# Designing a minibinder against a Haemophilus DUF4303 domain-containing protein

The target is a DUF4303 domain-containing protein from Haemophilus.

Target sequence: MREEIISSIQNLVNYLKNKDYWNDINSFCLYTDEDLMSLSLLFNTNSYYTHTLDPEYPLTFKFMPSEWYSETIKLEEDEILYNNTFFKEIEEELRKIQFGERSKIPNLYKQLIEAMKYCISTGVFPKKESNIYLVMKSDNYNGKDILKDNRELNSDKINSELKDFVKNEL

Starting minibinder: MSEEIRRAAQELLRRAREYKEAMRNPGSLTPEEEERAGDAFDARQAARKRFNRLIVGLPHEDRLRLRREMRRRIA

Predicted starting complex, target first:
């Protein structure tokens, strides 16, 4: 499944390159649910961050993908992103694993992290040192897991900010 | 909290409970039960997406409070 995840990320990022906001994107999160039956790539722009952040919670707006620009996209704005088109086949496979090949479940989240790490290291994403890269579950706010899962995806500076987020805002 | 947000929150809780019940014994589901669990998952995810989109316009403190409350009640 790792290779299929990498392919879907590549296709979505290539699609995003055609958007007016492409050069303003500074954050990516491979995002799933607590049962590992959904998958999407969420993203944020610098403009959306600066125009929407609450200055008392700057790290929440930086590191919680639920606060990001990608969550505001409506059907009439972008049907492909709204419907999660690039990940639909993977979501069908995830459901089959959940109901049939349950022995594969413990390894799935590791595959998400490895896929994201591969995409970062091979230049799928824009080469900006300040970019944020995350893998997260929608209902898991366990700070220890967030730090552990994302440590190898980001610079030391970003990881220091993530630690502050977990300590002070989560 | 607006009435629309309250209704979306209640719908999300209802769908989450239905999904949790459908997945009580996930290794023992019949094909019919698997179909119902899949439909319940889709319904919960759609309800979560609608709720999250409705609260985008709220002040951050309210969004944070609502997200924390929903997380506790769904778990």
């Amino acid at each position: 499944m790792r290779e299929e995840i990498i392919s879907s990320i590549q296709n979505l990022v290539n699609y995003l390159k055609n958007k007016d906001y492409w050069n303003d994107i500074n954050s990516f999160c491979l995002y799933t649910d607590e049962d590992l039956m959904s998958l999407s790539l969420l993203f944020n722009t610098n403009s959306y961050y600066t125009h929407t952040l609450d200055p008392e919670y700057p790290l929440t707006f930086k590191f919680m993908p639920s606060e990001w620009y990608s969550e505001t996209i409506k059907l009439e704005e972008d049907e492909i992103l709204y419907n999660n088109t690039f990940f639909k086949e993977i979501e069908e496979e995830l459901r089959k694993i959940q109901f049939g090949e349950r022995s594969k479940i413990p390894n799935l989240y590791k595959q998400l992290i490895e896929a994201m790490k591969y995409c970062i290291s091979t230049g799928v994403f824009p080469k900006k040192e300040s970019n944020i890269y995350l893998v997260m579950k929608s209902d898991n706010y366990n700070g220890k897991d967030i730090l552990k899962d994302n440590r190898e995806l980001n610079s030391d500076k970003i990881n220091s900010e993530l630690k502050d987020f977990v300590k002070n805002e989560l | 909290m607006s009435e629309e947000i309250r209704r979306a929150a209640q719908e999300l809780l209802r769908r989450a409970r239905e999904y949790k019940e459908a997945m009580r014994n996930p290794g023992s589901l019949t094909p019919e039960e698997e179909e119902r669990a899949g439909d319940a998952f889709d319904a919960r995810q759609a309800a979560r997406k609608r709720f999250n989109r409705l609260i985008v316009g709220l002040p951050h403190e309210d969004r944070l409070r609502l997200r924390r409350e929903m997380r506790r009640r769904i778990a």

Nothing here was measured: every structure and every effect on binding is a model's prediction.

1. What does K49W, in the binder's second helix, do? Predicted binding is about unchanged, and the starting design remains the current lead. Lys49 lies against the target's Tyr82 and hydrogen-bonds to its backbone, whereas tryptophan only grazes the target's Glu71. Since giving up both interactions costs so little, they are probably not essential.

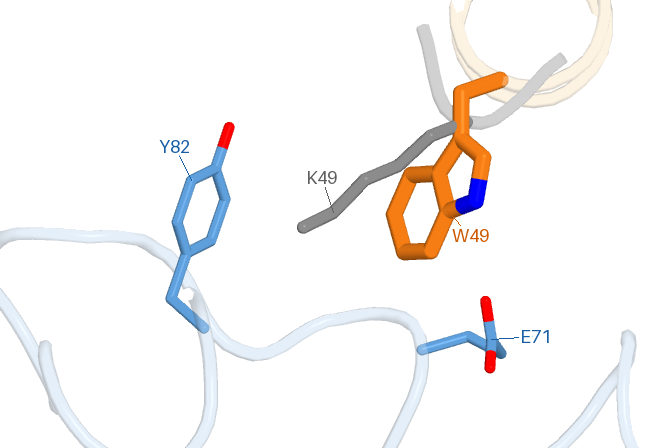
The K49W swap near the target's Glu71 and Tyr82, with the old side chain gray, the new one orange and target residues blue. Dashes in these pictures mark polar contacts in a single prediction; the text follows the consensus of the predictions, so the two can differ.

2. How does a mutant carrying E34L, V56I and R63Q fare? It shows a predicted loss and is dropped. Leu34 rests on the target's Phe99 as the glutamate did, and Ile56 gives up valine's faint touch on the target's Tyr48. In the third helix, Arg63 packs against the target's Phe61 and forms a salt bridge with its Glu67, and neutral glutamine keeps neither interaction. That is a plausible cause, but three simultaneous swaps leave the blame uncertain.

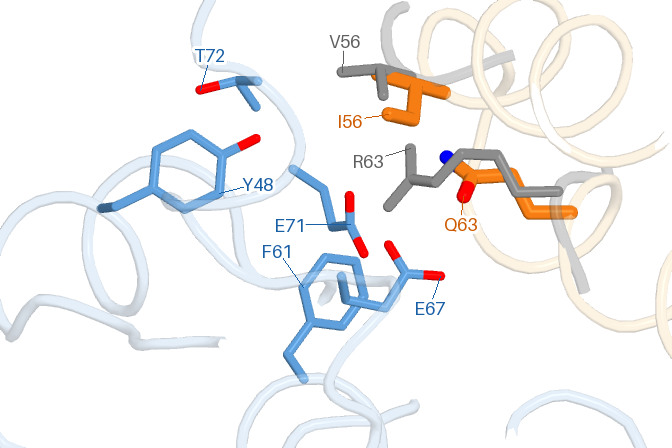
R63Q and V56I, with the target's Tyr48, Phe61, Glu67, Glu71 and Thr72.

3. What about Y19E, in the first helix? The result is a predicted loss, so tyrosine stays. Tyr19 leans on the target's Asp35 and hydrogen-bonds to it. Glutamate instead brings a negative charge close to that aspartate, likely turning attraction into repulsion. The binder's Arg44 also loses its salt bridge to the target's Glu34.

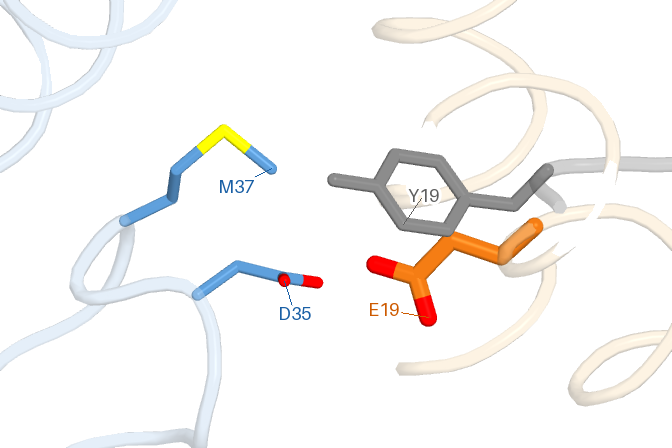
Y19E beside the target's Asp35 and Met37.

4. Does A37L, in the second helix, change anything? It brings a predicted loss and is not kept. Alanine and leucine both touch the target's Phe99, but with leucine present, the binder's Met23 and Leu29 lose their hold on that ring. Several side chains share this surface, and enlarging one seems to crowd out the others.

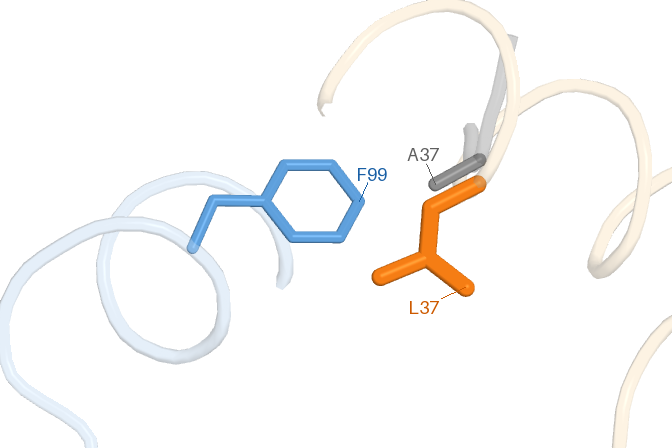
A37L and the target's Phe99.

5. What follows from F41D, one turn along that helix? A large predicted loss rules this mutant out. Phe41 spreads over the target's Asp33, Met37 and Ser38. With aspartate, the model cannot place the binder reliably, so the new contacts are unknown. Presumably, removing a broad ring and adding negative charge near the target's Asp33 both hurt.

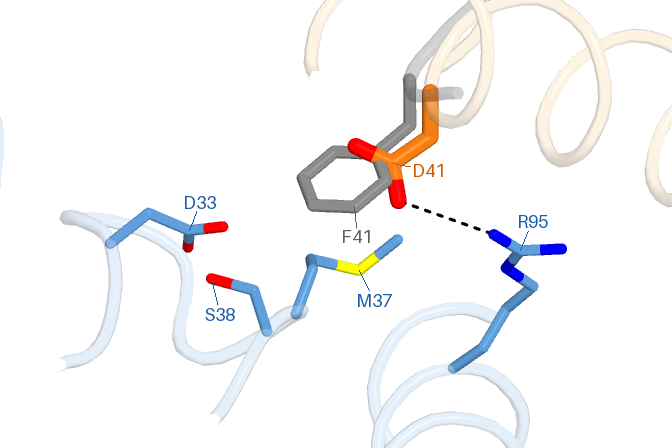
F41D among the target's Asp33, Met37, Ser38 and Arg95.

6. And V56I on its own, late in the second helix? This is a predicted gain, and the mutant becomes the current lead. Isoleucine, like valine, only brushes the target's Tyr48, so its direct contacts do not explain the result. Elsewhere, the binder's Glu61 gains a hydrogen bond to the target's Tyr57, while its Arg53 loses one to the target's Tyr82. The earlier triple mutant's loss now looks more likely to stem from E34L, R63Q or the combination.

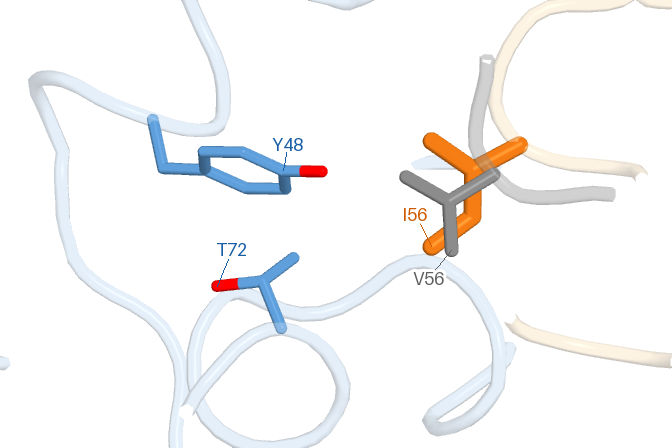
V56I near the target's Tyr48 and Thr72.

7. How does the current lead respond to M23Q, in the first helix? With a predicted loss, so methionine is retained. Met23 packs against the target's Gln98 and Phe99, while glutamine makes only glancing contact with its Asp35. The binder's Leu29 also slips off the target's Phe99. The polar amide appears to surrender greasy packing without getting anything substantial in return.

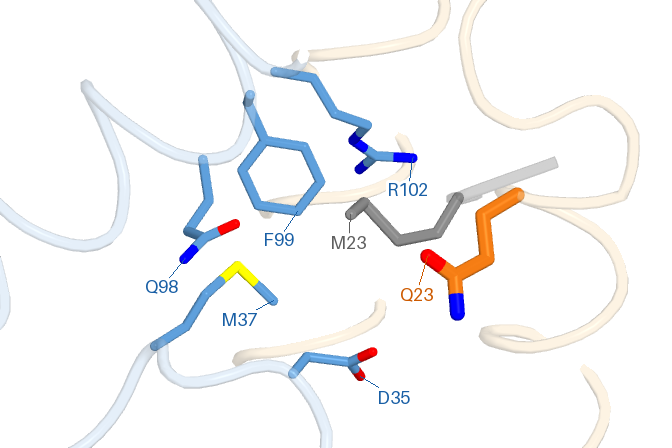
M23Q with the target's Asp35, Met37, Gln98, Phe99 and Arg102.

8. What happens with P26V, in the loop after the first helix? Predicted binding holds level, and the current lead stands. Proline and valine both rest against the target's Arg102. A small nonpolar side chain may be all this contact requires, with no special need for proline's rigid ring.

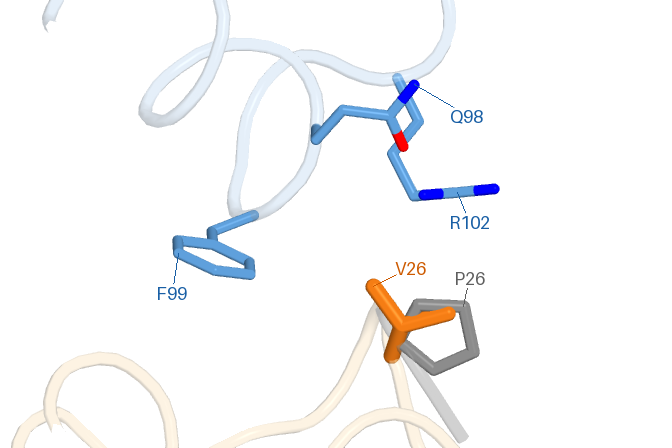
P26V near the target's Gln98, Phe99 and Arg102.

9. Where does R67E, in the third helix, leave the design? At a predicted loss, and the swap is discarded. The binder's Arg67 forms a salt bridge with the target's Glu67, and reversing the charge sets two carboxylates side by side. Repulsion is the likely explanation, although the hydrogen bond from the binder's Glu61 to the target's Tyr57 disappears too.

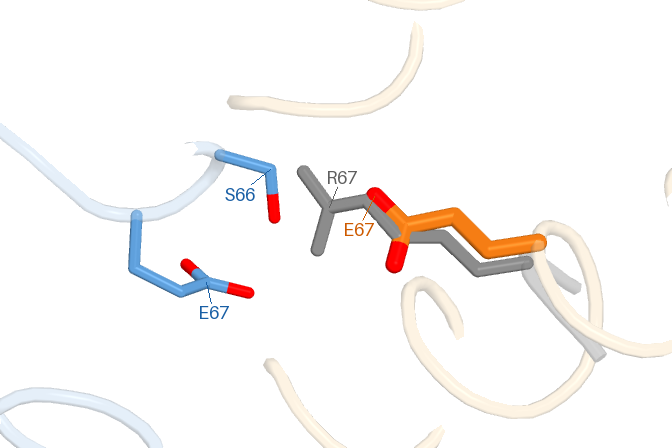
R67E with the target's Ser66 and Glu67.

10. What does F41Y make of position 41? Predicted binding barely moves, and phenylalanine stays. Tyrosine still covers the target's Met37, and its hydroxyl offers a hydrogen bond to the target's Asp33, but the packing on Asp33 and Ser38 is gone. The exchange seems roughly even. Set beside F41D, it suggests that the aromatic ring is what matters here.

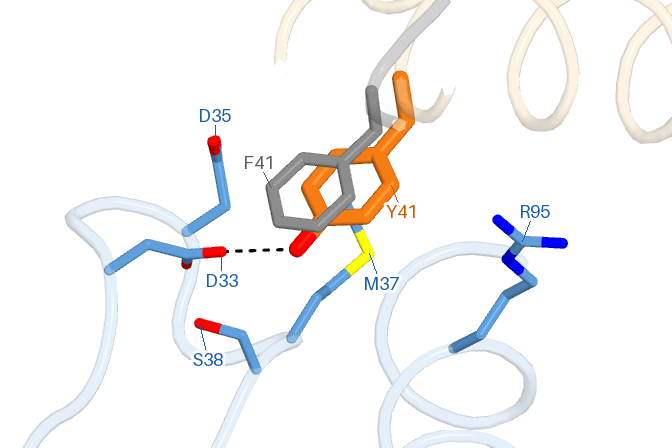
F41Y among the target's Asp33, Asp35, Met37, Ser38 and Arg95.

11. What comes of combining A37E, R53M and R67S? The predicted loss is large, and none of them is carried forward. In the current lead, Ala37 sits on the target's Phe99, Arg53 skims its Glu71 and Tyr82, and Arg67 pairs with its Glu67. The mutant has no dependable modelled position on the target. Putting a charge beside an aromatic patch and removing a salt bridge could each be costly, but the effects cannot be separated.

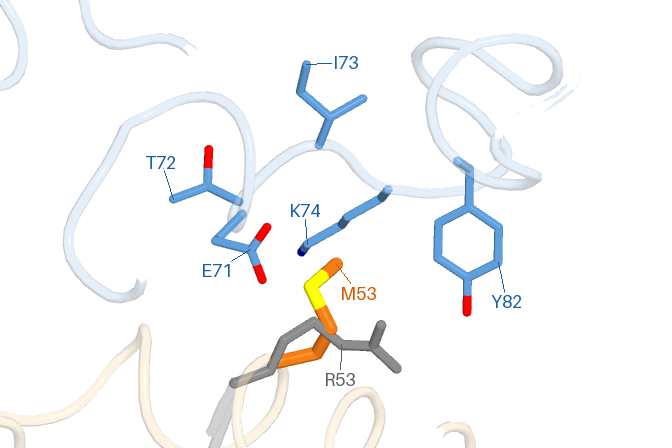
R53M with the target's Glu71, Thr72, Ile73, Lys74 and Tyr82.

12. How does G38N, in the second helix, turn out? It yields a predicted gain and takes over as the current lead. Glycine, lacking a side chain, hardly reaches the target's Arg95 and Phe99. Asparagine packs against Phe99, and the binder's Phe41 now meets the target's Arg95 as well. The swap probably fills an empty space at the interface, and replacing flexible glycine may also steady the helix.

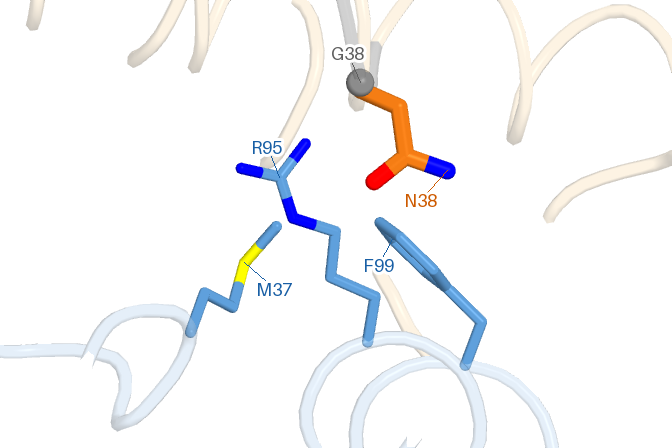
G38N near the target's Met37, Arg95 and Phe99.

13. What is the effect of M23K? There is essentially no predicted change, so Met23 remains. Lysine abandons methionine's packing on the target's Gln98 and Phe99, but forms a salt bridge with its Asp35. That ion pair may repay the lost packing, something uncharged glutamine cannot offer.

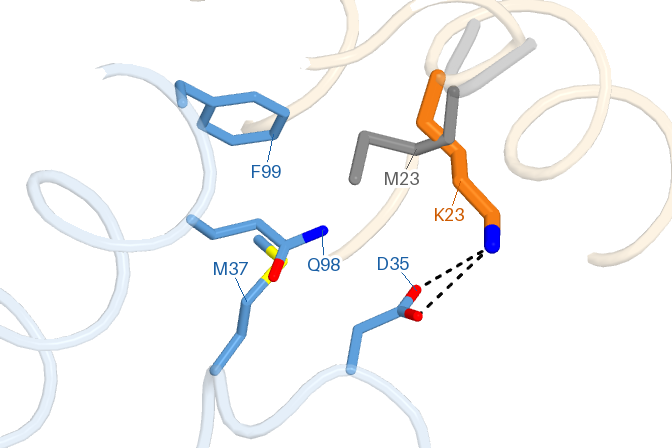
M23K with the target's Asp35, Met37, Gln98 and Phe99.

14. What about R71H, near the end of the third helix? A large predicted loss follows, and arginine is kept. Arg71 lies against the target's Tyr141 and hydrogen-bonds to it. Histidine still touches that ring, but its hydrogen bond goes to the backbone of the target's Asp139. Farther up the helix, the binder's His60 lets go of the target's Thr52. Arginine's reach and positive charge may help seat the whole helix, though the contacts alone hardly account for so large a drop.

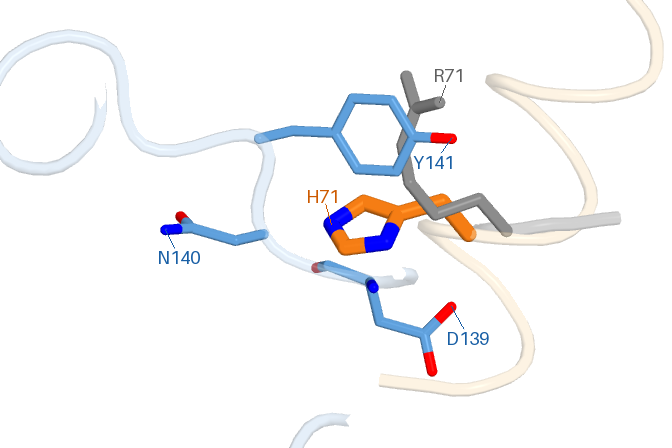
R71H with the target's Asp139, Asn140 and Tyr141.

15. What does M23Q do now that Asn38 is in place? This time the predicted loss is large, and the current lead is unchanged. Glutamine finds no lasting partner on the target, so methionine's packing on Gln98 and Phe99 again goes unreplaced. The direction matches the earlier M23Q mutant, while the size shows that a swap's cost can depend on the surrounding design.

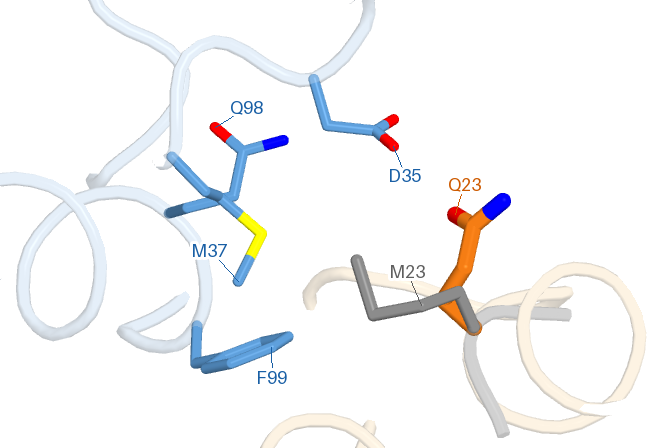
M23Q with the target's Asp35, Met37, Gln98 and Phe99.

16. Does E61D, in the third helix, make a difference? Predicted binding stays much the same, and glutamate is retained. The binder's Glu61 sits near the target's Asp54, and the shorter aspartate sits near the target's Glu56 instead. One pairing of like charges replaces another, which probably explains the even outcome.

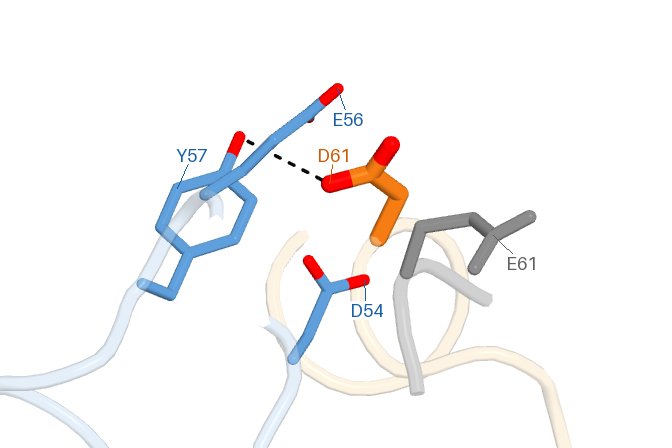
E61D near the target's Asp54, Glu56 and Tyr57.

17. How do E34Q, K49R and H60F fare together? They produce a predicted gain, and all three enter the current lead. Gln34 keeps glutamate's contact with the target's Phe99, and Arg49 keeps lysine's packing and backbone hydrogen bond at its Tyr82. Position 60, at the start of the third helix, changes most. Histidine touches the target's Thr52, Asp54 and Phe61 and hydrogen-bonds to the Thr52 backbone, while phenylalanine leaves Thr52 and extends across the target's Asp54, Tyr57, Thr60, Phe61 and Glu67. A nonpolar ring should suit this partly aromatic surface, but no mutant isolates it, so the credit belongs to the set.

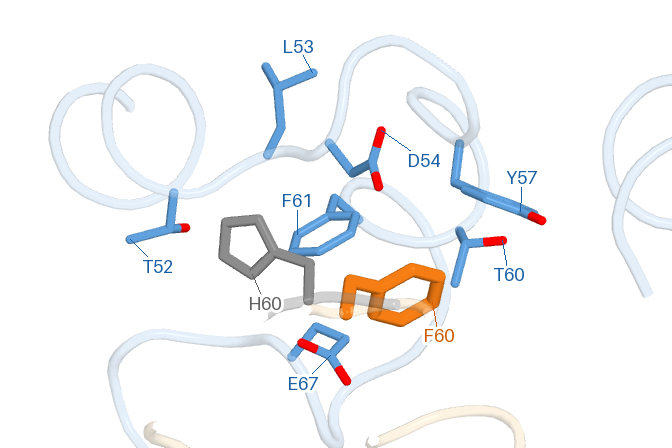
H60F among the target's Thr52, Leu53, Asp54, Tyr57, Thr60, Phe61 and Glu67.

18. What does F60W do at that same site? It gives a predicted loss, leaving phenylalanine in place. Tryptophan retains all of phenylalanine's partners and also reaches the target's Met64, yet the binder's Glu61 stops packing against the target's Tyr57. The larger ring may fit less comfortably or nudge its neighbor aside. Touching more of the target need not mean fitting it better.

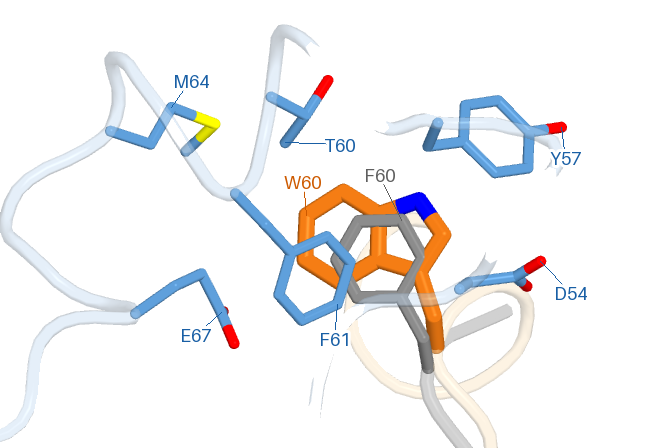
F60W among the target's Asp54, Tyr57, Thr60, Phe61, Met64 and Glu67.

The best design overall is the mutant from trial 17, carrying E34Q, G38N, K49R, V56I and H60F. It shows a large predicted gain over the start, and its interface is modelled with confidence.

Final minibinder: MSEEIRRAAQELLRRAREYKEAMRNPGSLTPEEQERANDAFDARQAARRRFNRLIIGLPFEDRLRLRREMRRRIA

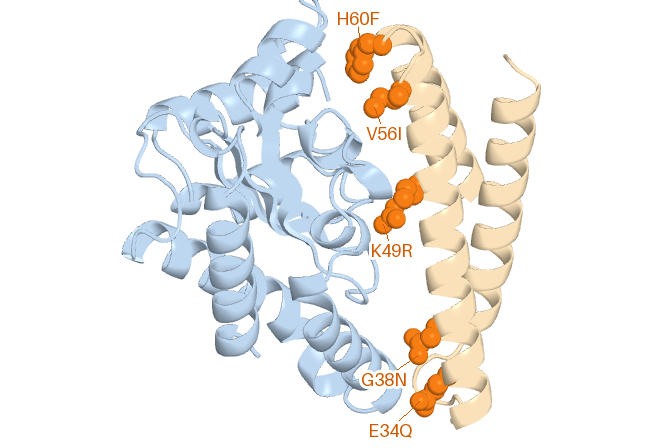
The final complex, with the target pale blue, the binder pale orange and the side chains that differ from the start as orange spheres.

So what does this target want from a binder? The predictions favor close, uncrowded packing around the target's Phe99, supplied by the binder's Met23, Pro26, Leu29, Gln34, Ala37 and Asn38. Position 37 does better with alanine than leucine, and position 38 with asparagine than glycine. Position 23 needs methionine's packing or a compensating interaction, such as lysine's salt bridge to the target's Asp35.

They also favor aromatic rings: Tyr19 to hydrogen-bond with the target's Asp35, phenylalanine or tyrosine at 41 over its Met37, and phenylalanine rather than tryptophan at 60, beside its Tyr57 and Phe61. Isoleucine is preferred at 56, for reasons that remain unclear, while positions 26 and 49 tolerate some change.

Arginine is favored at 67, facing the target's Glu67, and at 71, against its Tyr141. The binder's Asp42, Arg44 and Arg63 add salt bridges to the target's Arg95, Glu34 and Glu67, respectively, though none is tested alone. The predictions argue against acidic side chains at 19, 41 and 67, glutamine at 23, histidine at 71, and extra bulk where the surface already appears filled.